Side-chain swaps in a nanobody against a Pseudomonas DUF6957 protein

The target is a DUF6957 domain-containing protein from an unclassified Pseudomonas, and the sequence may cover just one domain. Its site combines helical surfaces, strands and loops.

Target: MEELYAVTDLLYKGGSPMPSRDLTENEAIALAEGTKPHKPWCIVKNWIWVDLEVSLEAQEAIQKTGYSPVMMYAHYVINDSKGRFNRGDWVRSTPLLTFAEQCLFETRNTIYVLTGEGTRKNAKPSTLMKIF

Starting nanobody: EVQLVESGGGLVQTGGSLRLSCTASGSISDIESMGWYRQVPGTQYELVAGILGGIYPFYEDSVKGRFTISRDNAKNTLYLQMNSLKPEDTGMYYCAGYDSVTGLDSWGQGTQVTVSS

Folding the sequences together gives this model.
């Protein structure tokens, strides 16, 4: 019961508005490919920036590796360069490496291009790992 | 797709230890989010411990200080060291991971852990 409420709250409730870019699909592709031409990209909308609720020790461990304690969930995939996801699928990222251009959410294996309106929330890593 | 196989379960007395292994059929370096889940009788799957980004461990409160998750990319294996075991730790333990290159989730078939009084 409490687990279900945490996931539902993350996905559907609250959150602070976050600065966003209005990009067409073609503009998003061009930006991602211009940044790292061989890295997979995934264009999304209705996205959530998630600051991970982790201990100070955990934050230090994550940051020593070059990552931020941040992940992203998006309700709607517009286009995935490798066909991993269909249009309309949801997607959850892995930890953030680099955020650039107000929209390029780069993880180890993917650049997520955050288009349109999004929100910012806090959640435990366990909440994100319960989304199936 | 990557196949995950758990091992290391068994019967142990309260206070004992077990080490679970989850071996992948291929490289786990791109399986960035991995975790151990357990199914306790009468409940749904419970996340026990996970590794974010392949390197950062986190734990549910009920196992903090007793369980340690770790990962060896060279052996394509995820581990769960379980110490100070209690009867309430009894259950079927599953390894699961998300492969960010393929976008696919994988689950093992599980390994039974039974902790006797």
């Amino acid at each position: 019961m409490e687990e279900l409420y945490a996931v539902t709250d993350l996905l559907y409730k609250g959150g602070s508005p976050m600065p966003s870019r209005d990009l067409t699909e073609n503009e998003a592709i061009a930006l991602a490919e211009g940044t790292k031409p061989h890295k997979p990209w995934c264009i999304v909308k209705n996205w959530i920036w998630v600051d991970l609720e982790v201990s100070l020790e955990a934050q230090e461990a994550i940051q020593k590796t070059g990552y931020s304690p941040v992940m992203m969930y998006a309700h709607y995939v517009i286009n995935d360069s490798k066909g991993r996801f269909n249009r309309g699928d949801w997607v959850r990222s892995t930890p953030l490496l680099t955020f650039a251009e107000q929209c390029l959410f780069e993880t180890r294996n993917t650049i997520y291009v955050l288009t349109g309106e999004g929100t910012r929330k806090n959640a435990k890593p366990s909440t994100l790992m319960k989304i199936f | 797709e990557v196949q995950l196989v758990e091992s290391g379960g068994g019967l142990v007395q309260t206070g004992g230890s077990l080490r679970l292994s989850c071996t992948a059929s291929g490289s786990i370096s791109d399986i960035e989010s991995m975790g151990w889940y357990r199914q306790v009788p009468g409940t749904q799957y419970e996340l026990v411990a996970g590794i974010l980004g392949g390197i950062y461990p986190f734990y549910e409160d009920s196992v903090k200080g007793r369980f340690t998750i770790s990962r060896d990319n060279a052996k394509n294996t995820l581990y769960l060291q379980m110490n100070s075991l209690k009867p309430e730790d009894t259950g079927m333990y599953y390894c699961a991971g998300y492969d960010s290159v393929t976008g696919l989730d994988s689950w093992g078939q599980g390994t039974q852990v039974t902790v006797s009084s």

Numbering is sequential along each chain, with no antibody scheme. All structures and binding effects here are model predictions, untested at the bench.

At the start, the nanobody's CDR1 meets target Thr94, Arg108 and Asn109, and CDR3 reaches Arg84 and Asn109. CDR2 and the framework cover target Ala58 to Thr65 and Pro125 to Phe132. Each design is built on the current lead and compared with it, beginning with the starting nanobody.

1. G50V+G53L leaves the calculation about where it was. Both CDR2 glycines only graze the target, whereas Val50 rests on target Met129 and Leu53 on Tyr67 and Pro95. Elsewhere some contacts form and others break, including the hydrogen bond from binder Glu32 to target Asn109, so gains and losses may cancel. Neither swap is kept.

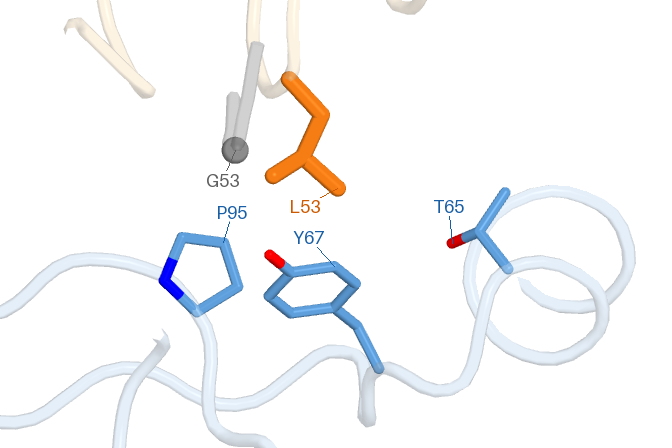
G53L beside target Thr65, Tyr67 and Pro95, with the old side chain gray, the new one orange and target residues blue. Throughout, dashed lines are the polar contacts of just the one model drawn; the text follows the consensus of the predictions, so the two can differ.

2. Y98L makes no real difference to the prediction. In CDR3, Tyr98 skims target Phe85, Arg92 and Thr94; leucine reaches Met129 and forms a backbone hydrogen bond with Arg92. Binder Ser100 and Val101 lose their hold on target Asn109, and Ser100 also on Arg84, which may offset the gain. Tyrosine stays.

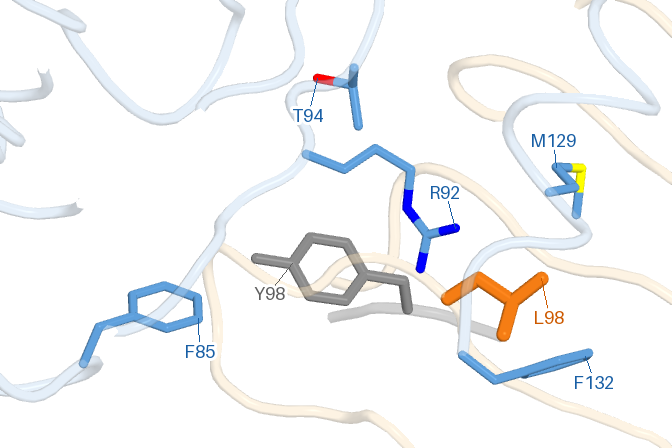
Y98L with target Phe85, Arg92, Thr94, Met129 and Phe132.

3. D105N is disfavored by the calculation and dropped. Asp105 in CDR3 only brushes target Arg92, and with asparagine the model cannot place the nanobody reliably. The swap preserves size but removes a negative charge, so attraction to the arginine may matter more than the faint contact suggests.

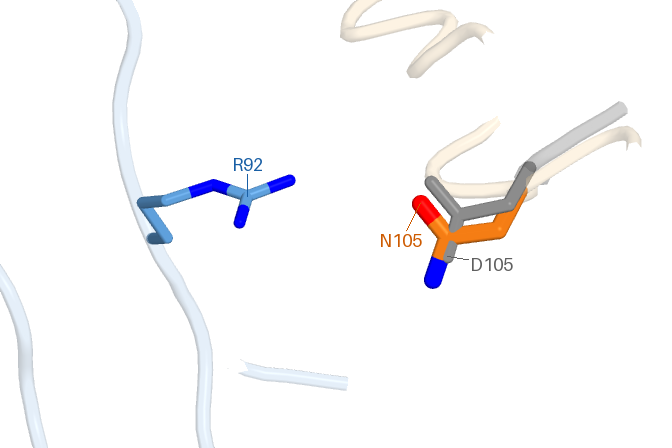
D105N near target Arg92.

4. The calculation disfavors S29D+M34W, both in CDR1, so the current lead stands. Asp29 keeps serine's backbone hydrogen bond to target Arg108 without adding a salt bridge. Met34 grazes target Met129, while tryptophan finds no lasting partner, and binder Ser100 loses its bond to target Arg84. The bulky ring may disturb the loops, but the swaps' effects cannot be separated.

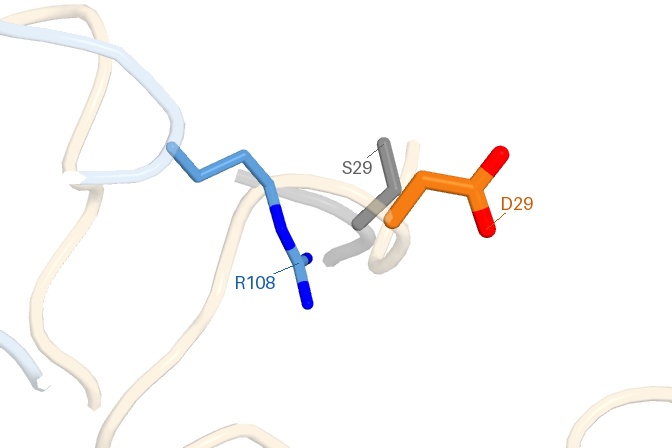
S29D next to target Arg108.

5. S29D+E32F is disfavored and set aside. In CDR1, Glu32 hydrogen-bonds to target Thr94 and Asn109 and lies against Arg108. Phenylalanine cannot make those bonds and retains only contact with Thr94, while Asp29 scarcely reaches Arg108. Loosening this polar network is a plausible cause, though either swap could contribute.

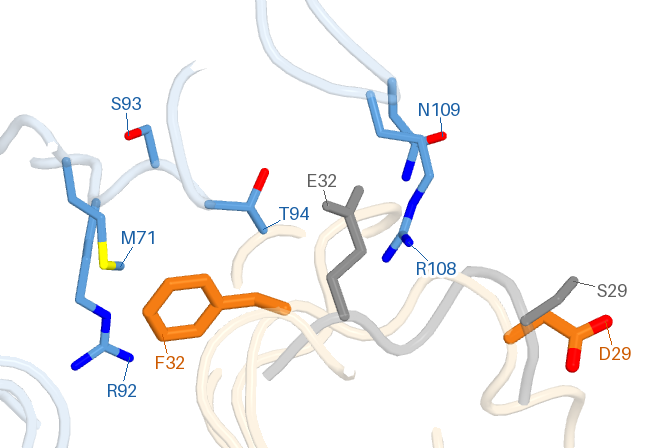
E32F+S29D with target residues including Thr94, Arg108 and Asn109.

6. E32F+G54D comes out disfavored and is discarded. Gly54 in CDR2 has no stable partner, and aspartate there gains a salt bridge to target Arg108. However, Phe32 loses the glutamate's hydrogen bonds and hardly reaches target Thr94, and binder Ser100 lets go of target Arg84. Both designs with Phe32 fall behind, which points toward keeping glutamate without isolating its effect.

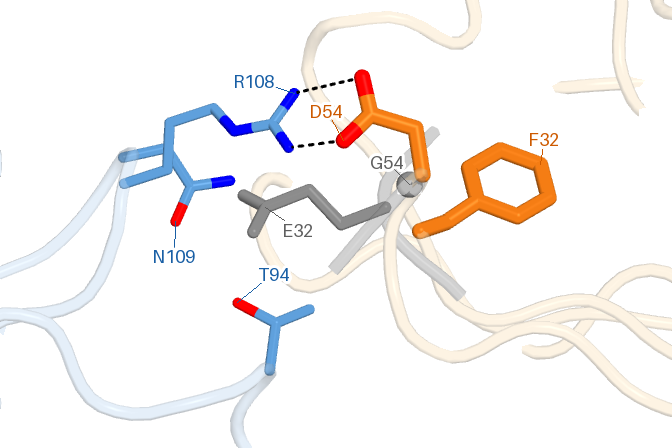
E32F+G54D with target Thr94, Arg108 and Asn109.

7. F58Y+D105N is strongly disfavored by the calculation and is not kept. Phe58 in CDR2 lies across target Pro125, Ser126 and Met129, and Asp105 sits near Arg92; the new design has no dependable pose to inspect. The setback exceeds that of D105N alone, hinting that a hydroxyl fits poorly against this largely nonpolar surface.

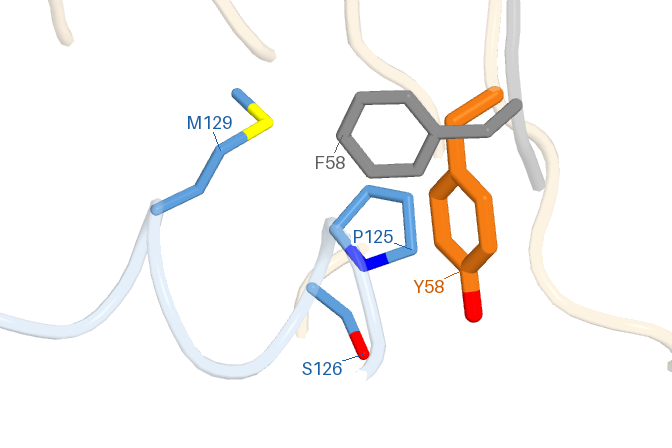
F58Y against target Pro125, Ser126 and Met129.

8. With I55V+Y56N, the prediction is essentially unchanged, as is the current lead. Valine preserves isoleucine's contact with target Thr65. Tyr56 spans target Val54, Ala58 and Ile62, whereas asparagine touches only Ile62. This part of CDR2 appears to tolerate smaller side chains.

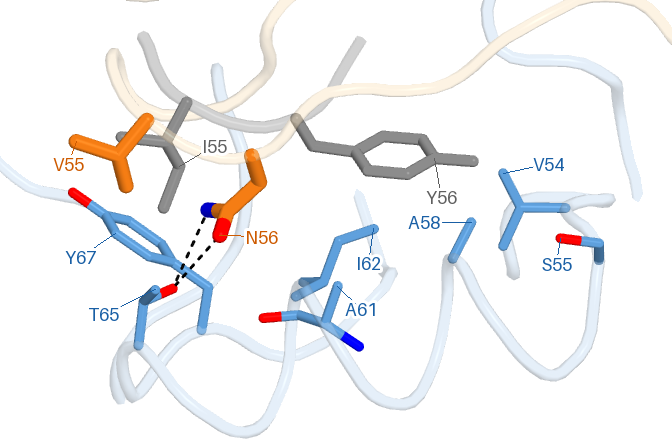
I55V+Y56N with target residues including Val54, Ala58, Ile62 and Thr65.

9. G53L+I55V is strongly favored by the calculation and becomes the current lead. Where glycine just skims target Pro95, Leu53 nestles among Ile62, Tyr67 and Pro95, and Val55 still meets Thr65. Binder Glu32 trades target Asn109 for Tyr67 as a hydrogen-bond partner, while binder Leu52 loses target Met71 and Pro125. Burying leucine in a hydrophobic patch is a likely source of the gain. Yet each swap appeared earlier in a neutral pair, so the credit belongs to the combination.

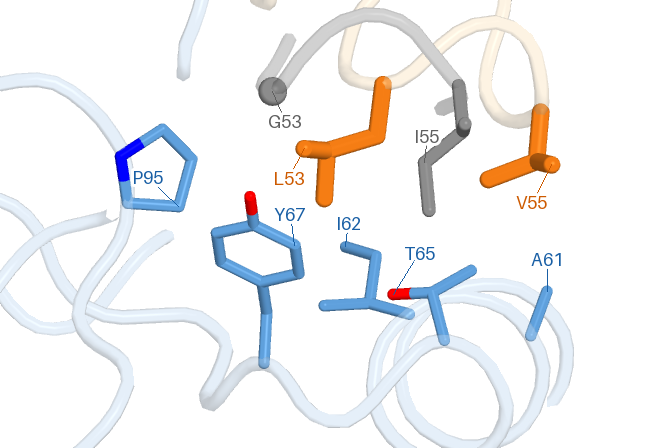
G53L+I55V with target Ala61, Ile62, Thr65, Tyr67 and Pro95.

10. Y98F is neutral in the calculation and is not adopted. Tyr98 now rests on target Thr94, and phenylalanine keeps that contact while adding Arg92. The tyrosine hydroxyl seems dispensable in this lead.

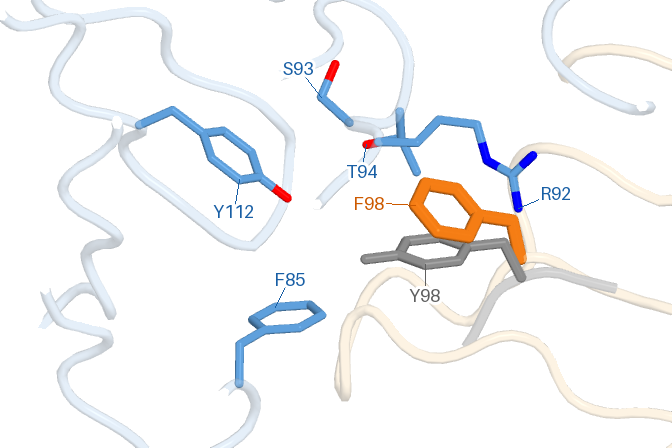
Y98F with target residues including Phe85, Arg92 and Thr94.

11. For Y56P, the calculation shows no clear preference, so tyrosine remains. Its ring covers target Val54, Ala58 and Pro125, while proline meets Ala58 and Ile62. Neighbors rearrange, with binder Leu53 leaving target Pro95 and reaching Arg108. As with asparagine earlier, a large aromatic ring looks optional here.

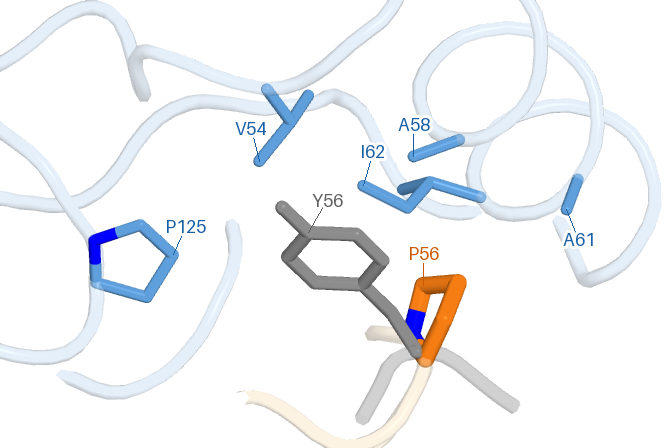
Y56P with target residues including Val54, Ala58, Ile62 and Pro125.

12. V55S comes out level with the current lead, which keeps valine. Serine gives up the contact with target Thr65 and finds no replacement. That contact therefore seems to contribute little to predicted binding once Leu53 is in place.

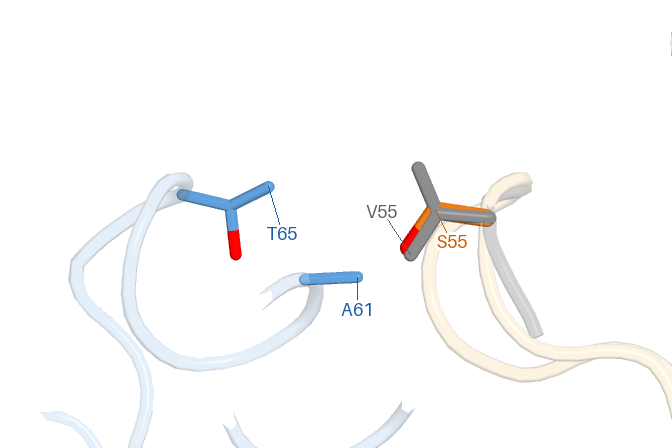
V55S near target Ala61 and Thr65.

13. The calculation strongly disfavors G35M+F58W, and both are dropped. At the end of CDR1, methionine presses against target Met129, which glycine only grazes. Trp58 covers the same target Pro125, Ser126 and Met129 as phenylalanine, while binder Leu47 loses Met129. These contacts do not explain so large a setback, though two bigger side chains could crowd the same spot.

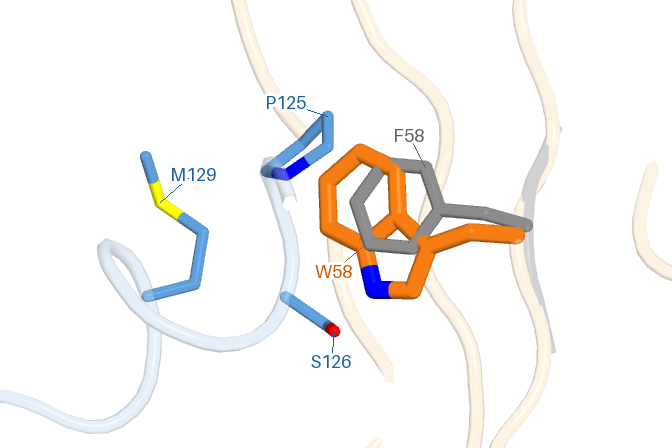
F58W against target Pro125, Ser126 and Met129.

14. T102E has no appreciable effect on the prediction and is left out. Thr102 in CDR3 lightly touches target Arg84, and glutamate makes no persistent contact. Placing an acid near an arginine does not guarantee a salt bridge.

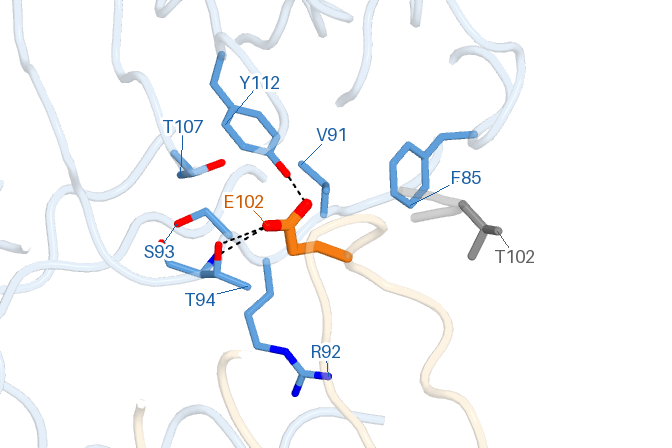
T102E, with the old binder overlaid on the new pose, and target residues including Phe85, Arg92 and Thr94.

15. G103L is favored by the calculation and joins the current lead. Glycine in CDR3 merely brushes target Arg84 and Phe85, while leucine settles against both. Binder Val101 gains a backbone hydrogen bond to target Arg84, and binder Ser100 picks up a contact with target Thr94 as Glu32 loses one. Leucine probably helps by covering the aromatic ring and the arginine's nonpolar stem.

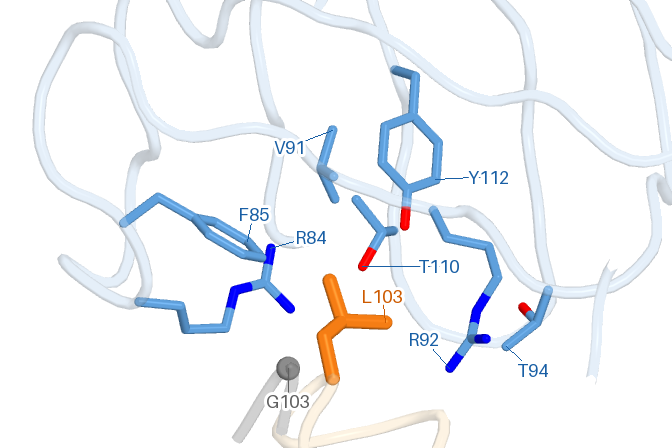
G103L with target residues including Arg84 and Phe85.

The best design overall carries G53L+I55V+G103L. It is strongly favored over the start, and its modelled interface is confident.

Final nanobody: EVQLVESGGGLVQTGGSLRLSCTASGSISDIESMGWYRQVPGTQYELVAGILLGVYPFYEDSVKGRFTISRDNAKNTLYLQMNSLKPEDTGMYYCAGYDSVTLLDSWGQGTQVTVSS

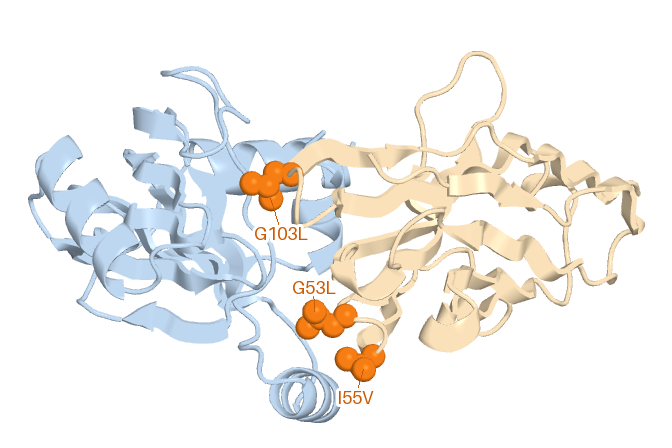
The final complex, with the target pale blue, the binder pale orange and side chains that differ from the start as orange spheres.

The predictions favor a binder that covers two patches with medium-sized hydrophobic side chains: Leu53, introduced with Val55, against target Ile62, Tyr67 and Pro95, and Leu103 against target Arg84 and Phe85. Binder Phe58 and Leu47 cover the helix around target Met129, and binder Tyr37 and Trp107 meet target Phe132.

They also favor keeping acids opposite the target's arginines. In the final model, binder Asp30 and Glu32 form salt bridges with target Arg108, and binder Asp105 with target Arg92. Glu32 also hydrogen-bonds to target Tyr67 and Thr94. Binder positions 55, 56, 98 and 102 tolerate the alternatives tried.

The clearest thing to avoid is neutralizing Asp105. Phenylalanine at binder position 32, aspartate at 29 and extra bulk at 34, 35 or 58 also appear only in disfavored designs, though always alongside another swap.